# Tuning a minibinder against archaeal Rpo11

The target was Rpo11, a subunit of the archaeal DNA-directed RNA polymerase, and the starting design was a 63-residue minibinder with two helices joined by an acidic loop. All structures and binding effects here were computed, not measured.

Target sequence: MSTQMKVRVLEKGRNLLKLEIENIDPIIFHMMNHHMENEPNVEISGYQIVHPMSNKYVYIIRVRRGTPKKYMIEALEKILKDLKEFKEELMSKVSR

Starting design: MSLEERIKELKIFVKALNFVAEVLSINDDDDDDDDDKLEYIVVSYLEDARKAIIKLEKIKKKQ

Predicted starting complex, target first:
């Protein structure tokens, strides 16, 4: 168990979600923001490092309509689809 | 792409899956059946990814 992710809700409103995340790779936030930029109902999607030397981040999302959770899940599903295609290519080579 | 790079990317995939699981567990008022379907997919992908990482690490050790 080299890493265990921890997610803590710092702030939760009808259209706002603020999370503290430990032990995540920030590339995941960048991939999410890429998808969020194409979503007109997402007003804010961003992250920042909490401590310069830590693996702890704060992520904020605000939406015009619906819930932040729904938009996060939709973006993550797209990320998983992209990563799954990559994983399957790798597994094909290993199987041989 | 090197074997080490492929292992690293599978580990990123695992972290993305864990994050999905954590986000799904956040309580909101929207009780959606699609969340249950995604939970099943996440568990399945985690099992596959962890097995793949173990297999690739054994291959790397032989090189």
């Amino acid at each position: 168990m080299s890493t265990q992710m921890k997610v803590r809700v710092l702030e939760k409103g009808r259209n706002l979600l603020k999370l503290e995340i430990e032990n995540i790779d920030p590339i995941i936030f960048h991939m999410m923001n890429h998808h969020m930029e194409n979503e007109p109902n997402v007003e804010i999607s961003g992250y920042q490092i909490v401590h310069p030397m830590s693996n702890k981040y704060v992520y904020i999302i605000r939406v015009r309509r619906g819930t932040p959770k729904k938009y996060m899940i939709e973006a993550l599903e797209k990320i998983l689809k992209d990563l799954k295609e990559f994983k399957e290519e790798l597994m094909s080579k290993v199987s041989r | 792409m090197s074997l080490e790079e492929r292992i690293k990317e599978l580990k990123i995939f695992v972290k993305a899956l864990n994050f999905v699981a954590e986000v799904l567990s956040i309580n909101d008022d929207d009780d959606d059946d699609d969340d249950d379907k995604l939970e099943y997919i996440v568990v399945s992908y985690l099992e596959d990814a962890r097995k793949a990482i173990i297999k690739l690490e054994k291959i790397k050790k032989k090189q």

The binder's first helix lay along a largely hydrophobic surface. Its F13 rested against target L80, L83, K84 and K87, while its F19 sat among target residues including M5, I24, M32, M72 and L76. In the binder's loop, I26 touched target V9 and L19. The second helix ran from a salt bridge between binder D35 and target K69 to a contact between binder L56 and target V94.

Each design below carried substitutions in the binder and was compared with its parent, the best design up to that point.

1. With R6S and A16R in the sequence, predicted affinity was far lower. The binder could not be placed reliably, leaving only the old contacts as a guide. Its R6 had touched target L90, and its A16 had faced target I28, L80 and L83. A long, charged arginine probably suited that greasy spot poorly, though R6S may have contributed.

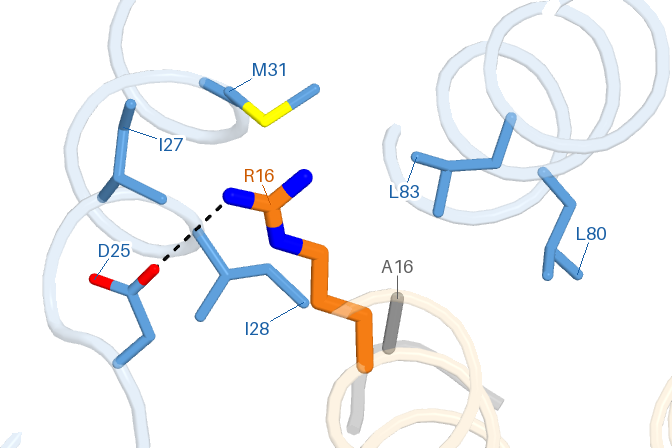
A16R near target I28, L80 and L83, with the old side chain gray, the new one orange and target residues blue. These views use one predicted model apiece and draw its polar contacts as dashes; the text counts only contacts that most of the models share.

2. Once I26N and D35N were made, the modelled interaction was severely undermined, and no dependable binding position emerged. Binder I26 had lain against target V9 and L19, and binder D35 had paired with target K69. Asparagine offers neither the hydrophobic surface of the first nor the charge of the second, so either loss could have mattered.

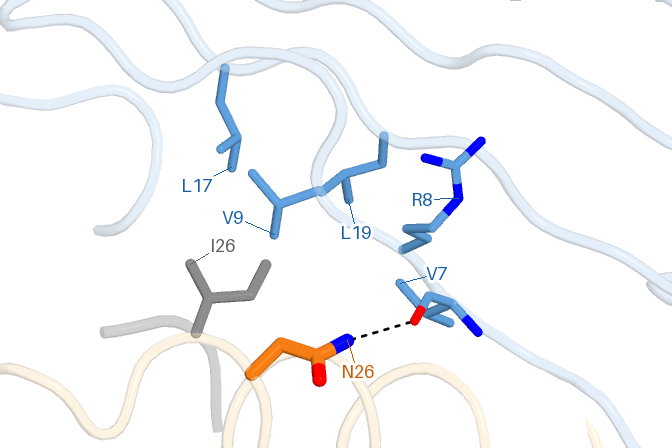
I26N beside target V7, V9, L17 and L19.

3. The binder with E9T and A16T was a stronger predicted hit than the parent. Its T9 kept the contact with target F86 and added L90, while its T16 settled against target L80 and L83, which alanine had only grazed. Threonine's compact, branched side chain plausibly improved the fit at one or both sites. Both substitutions were carried forward.

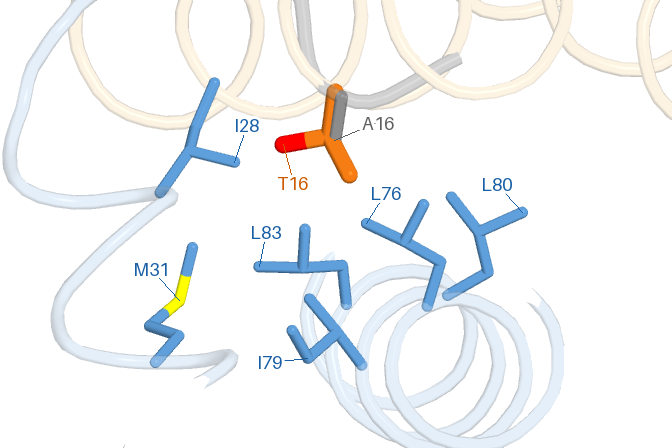
A16T among target I28, L76, L80 and L83.

4. According to the prediction, I26D and L56F made the binder far worse at holding the target. Its placement was too uncertain to read new contacts. Aspartate put a charge where isoleucine had met target V9 and L19, and phenylalanine added bulk where leucine had met target M91 and V94. As in design 2, a polar residue at binder position 26 was a suspect, but it was not tested alone.

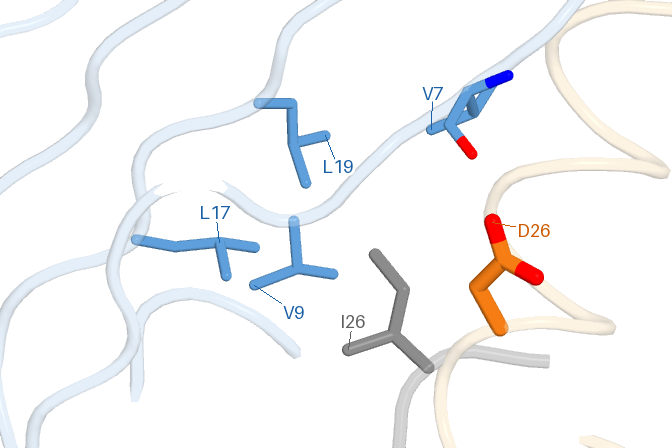
I26D beside target V7, V9, L17 and L19.

5. The N18E and Y45D variant was predicted to keep roughly the parent's affinity. Binder E18 touched target M5 just as asparagine had. Binder D45 gave up tyrosine's contact with target K84 and formed a salt bridge to K87, perhaps an even trade. The parent was retained.

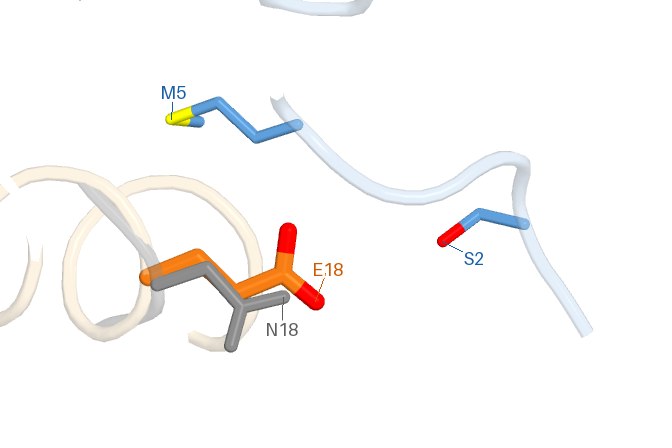
N18E next to target S2 and M5.

6. With N18H and I59T in place, computed affinity was essentially unchanged. Histidine also maintained the contact with target M5, suggesting that binder position 18 accepted varied side chains. Binder I59 had only brushed target V94, so little was lost when threonine made no lasting contact. Neither substitution was kept.

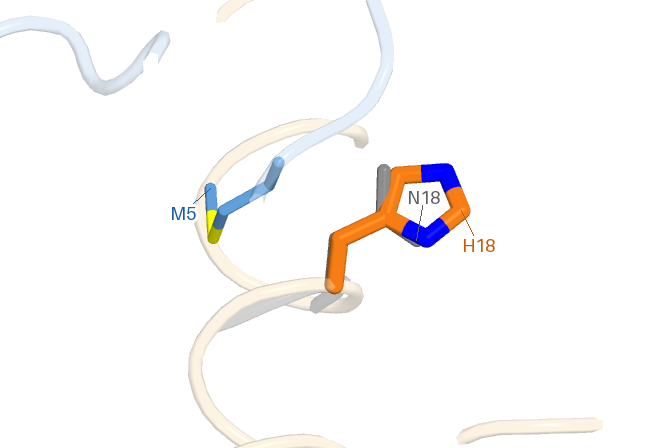
N18H next to target M5.

7. Once Y45A and A49D were made, the predicted interaction was greatly weakened. The binder shifted, and its position 45 left target K84 for a hydrogen bond between its backbone and that of target M5. Binder A49 had skimmed target K87, but D49 found no stable partner, and binder F13 also lost its contact with that lysine. The contacts did not reveal which substitution drove the move.

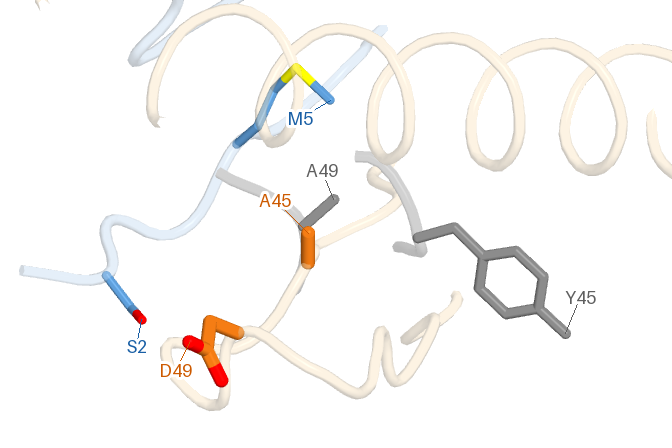
Y45A and A49D with target S2 and M5, the old binder overlaid on the new pose.

8. The binder with K15Q and A49V came out as a stronger hit than the parent in the prediction. Its Q15 kept lysine's hydrogen bond to the backbone of target N23, added one to that of D25, and nestled against target M5 and I24. Its V49 made fuller contact with target K87. Glutamine's amide can both donate and accept hydrogen bonds, which may suit an exposed loop backbone, while valine offers more nonpolar surface than alanine. This pair joined the threonines in the new parent.

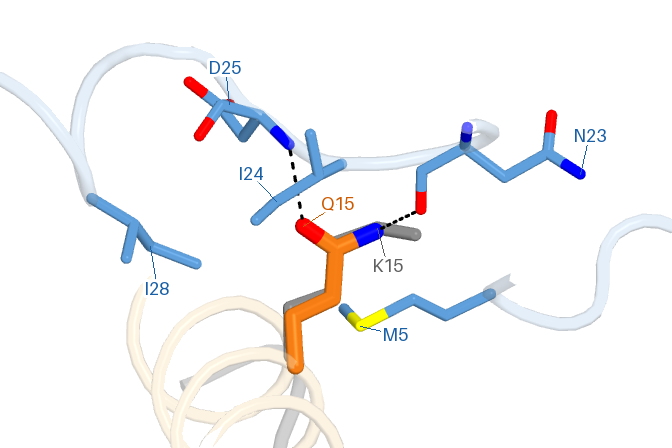
K15Q beside target M5, N23, I24 and D25.

9. In the prediction, L24K and D48N left the binder worse at holding the target. Binder K24 preserved leucine's contacts with target K69 and I73, and binder N48 even gained a hydrogen bond to target K87. However, binder D35 lost its salt bridge to target K69, and binder L38 lost touch with target I73. A new positive charge near that lysine may have unsettled the area.

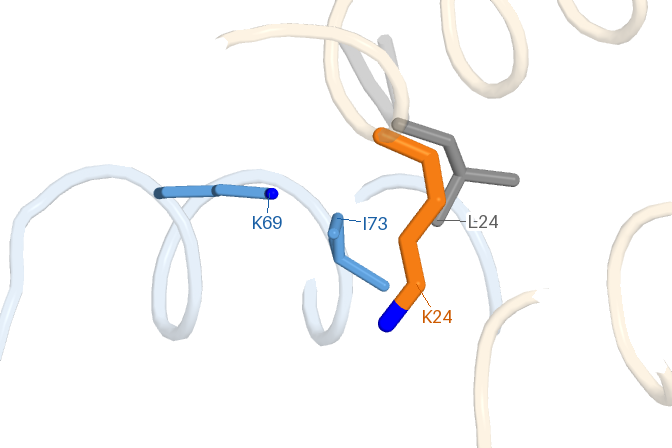
L24K beside target K69 and I73.

10. The Y45L and L56R variant was expected to lose a great deal of affinity. Binder L45 no longer reached target K84. Binder R56 stayed against target M91 and hydrogen-bonded to the backbone of L90, but gave up V94. Binder M1 and T9 also came away from target F86, so the new polar bond apparently could not repay the lost packing.

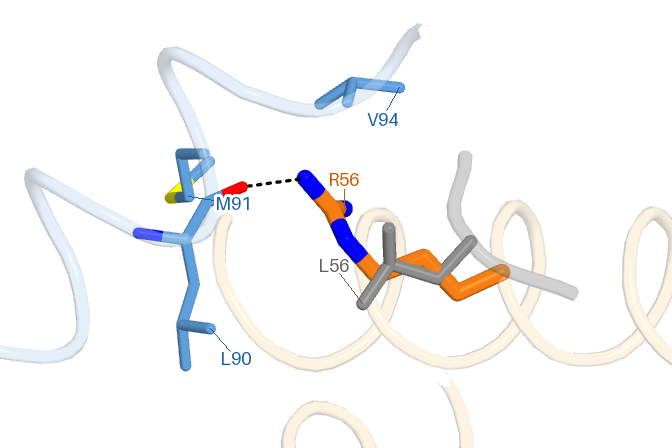
L56R near target L90, M91 and V94.

11. With T9E and F19W in the sequence, predicted affinity stayed about level. Binder W19 kept all of phenylalanine's neighbours and added target I28 and F29, so the pocket seemed to have room for a larger ring. Binder E9 lost threonine's contact with target L90. The substitutions may have been individually neutral or may have cancelled out, and the parent stood.

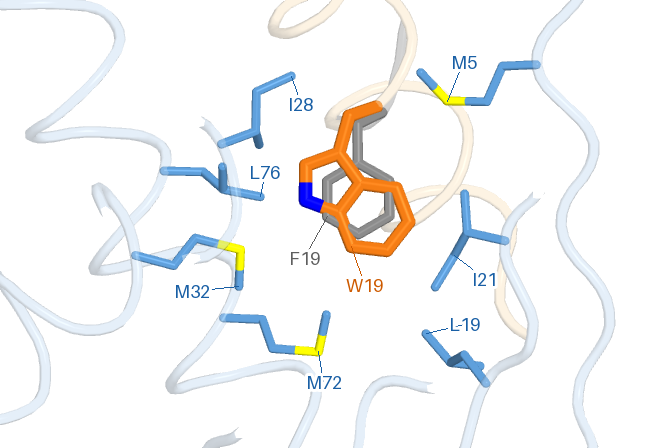
F19W among target M5, I21, I28, M32, M72 and L76.

12. Once L10F and F19V were made, the computed interaction was badly undermined. Binder F10 kept leucine's contacts and added target M91. Binder V19, however, reached only target M5 and L76, losing neighbours such as I21, I24, M32 and M72. An underfilled hydrophobic pocket was the likeliest cause, consistent with the earlier tolerance of tryptophan.

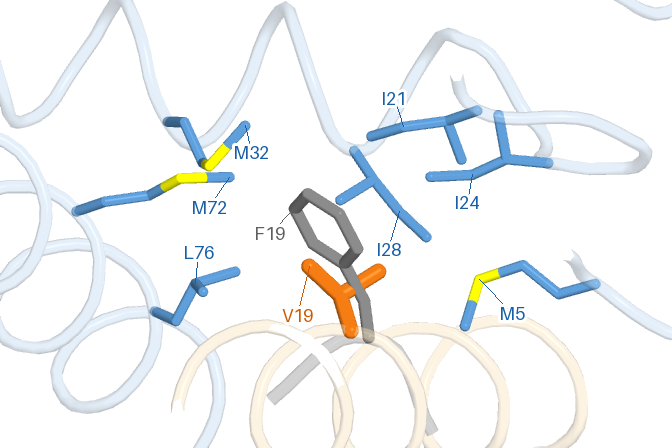
F19V among target M5, I21, I24, M32, M72 and L76.

13. The binder with F13M and E22D was a weaker predicted hit than the parent. Its M13 still met target L83 and K84 but no longer L80 or K87, whereas its D22 kept glutamate's contact with target V7. A slender, flexible methionine probably covered this stretch of target helix less well than a broad ring.

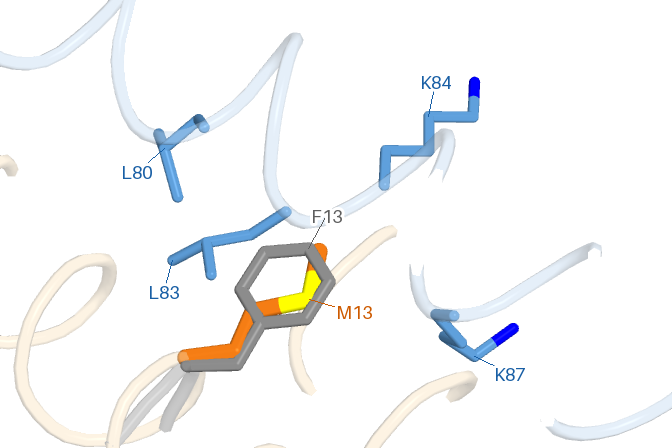
F13M beside target L80, L83, K84 and K87.

14. According to the prediction, T9E and Q15E made the binder much worse at holding the target. Binder E15 kept the hydrogen bond to the backbone of target D25 but lost N23, M5 and I24, and binder E9 again lost target L90. Charged glutamate cannot donate hydrogen bonds as glutamine and lysine can, and the acidic target D25 may have repelled it. T9E had appeared in design 11 without a net penalty, making Q15E the likelier, though unproven, cause.

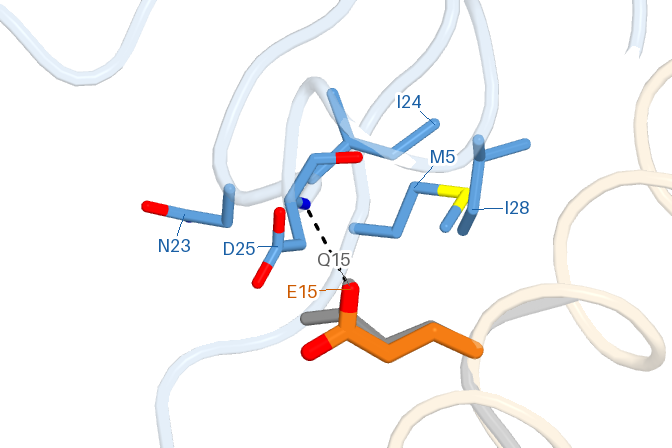
Q15E beside target M5, N23, I24 and D25.

15. The V23N and L38F variant was predicted to lose affinity sharply, and no trustworthy complex was obtained. Binder V23 had rested on target M72 and I73, and binder L38 on target I73 and E77. Both substitutions thus affected the same patch, which may have been disrupted by the polar amide, the bulkier ring or both.

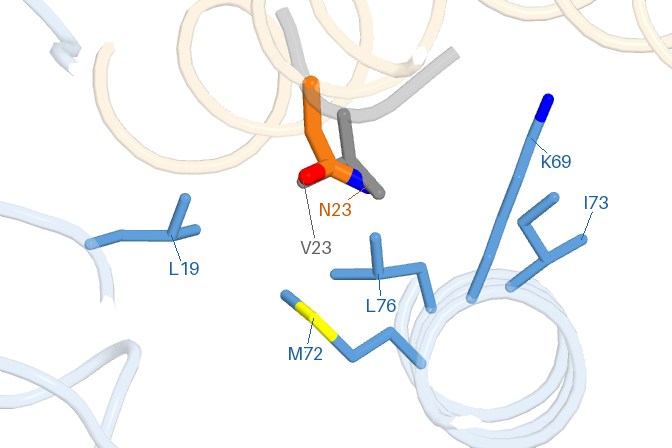
V23N near target K69, M72, I73 and L76.

16. With F13A and D48S in place, modelled affinity was far lower. Binder A13 retained only target L83, giving up L80, K84 and K87. Binder S48, like the aspartate before it, hardly met target K87. Together with design 13, this suggested that the penalty grew as binder position 13 covered less surface.

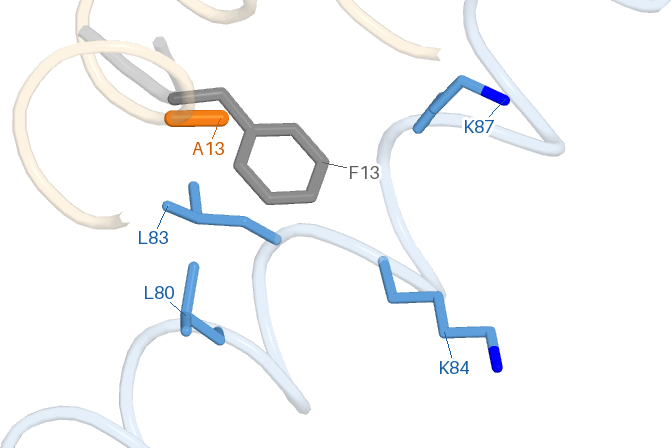
F13A beside target L80, L83, K84 and K87.

17. Once E22L and D35N were made, the predicted interaction remained much as in the parent. Binder L22 kept the contact with target V7 and spread onto M5 and K6, while binder N35 lost the salt bridge to target K69. Either that bridge was dispensable or leucine made up for it, which pointed tentatively to I26N as the main problem in design 2. The parent was kept.

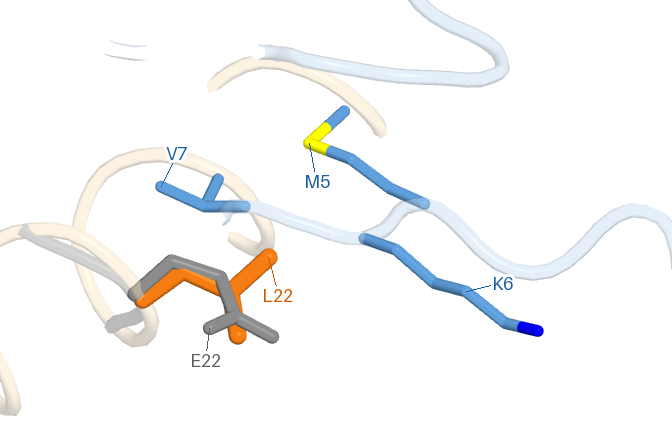
E22L next to target M5, K6 and V7.

18. By the prediction, I12P and D35E made the binder far worse at holding the target. Binder E35 preserved the salt bridge to target K69, but binder P12 lost isoleucine's contact with target I27. Proline lacks the backbone hydrogen that helical bonding needs, so it may also have distorted the first helix.

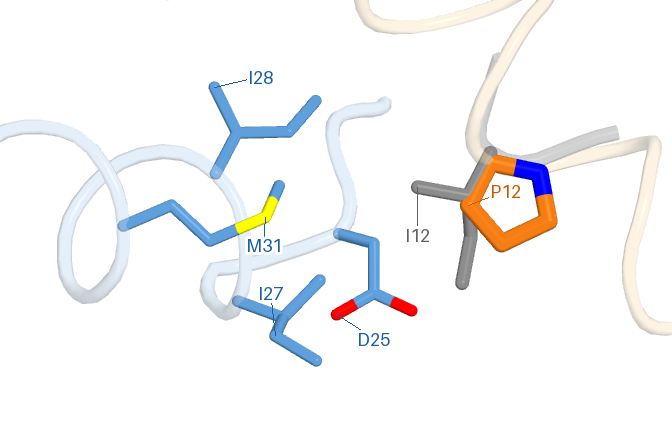
I12P near target D25, I27, I28 and M31.

The best overall was design 8, carrying E9T, K15Q, A16T and A49V. It was predicted to bind far better than the starting design, with a confidently modelled interface.

Final design: MSLEERIKTLKIFVQTLNFVAEVLSINDDDDDDDDDKLEYIVVSYLEDVRKAIIKLEKIKKKQ

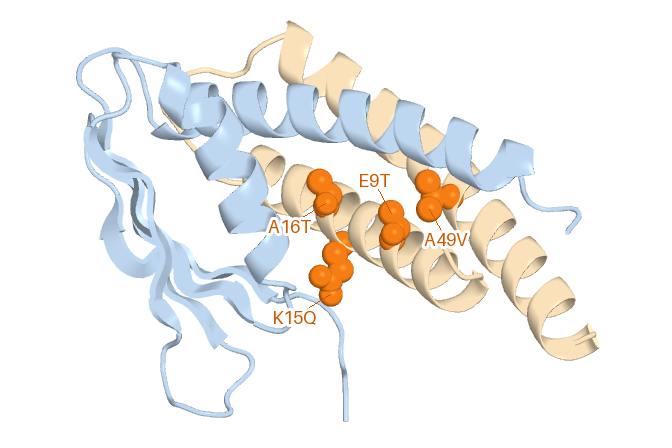
The final complex, with the target pale blue, the binder pale orange and the side chains from E9T, K15Q, A16T and A49V as orange spheres.

Because substitutions came in pairs, what Rpo11 wanted at any one position remained an inference. The predictions favored an unbroken first helix with large aromatic side chains at binder positions 13 and 19: phenylalanine across target L80 to K87, and phenylalanine or tryptophan in the pocket lined by target I24, M32, M72 and L76. Around these, they favored keeping aliphatic residues at binder positions 12, 23, 24, 26, 38 and 56. The gains came with modest changes to the binder, namely threonines at 9 and 16, valine at 49, and a glutamine at 15 that bonded to the target's loop backbone.

Binder position 18 appeared tolerant, and the salt bridge from position 35 could be given up in at least one setting. The predictions favored avoiding smaller side chains at the aromatic anchors, charged or strongly polar groups against hydrophobic patches, acids at binder positions 15 and 49, and proline within the first helix.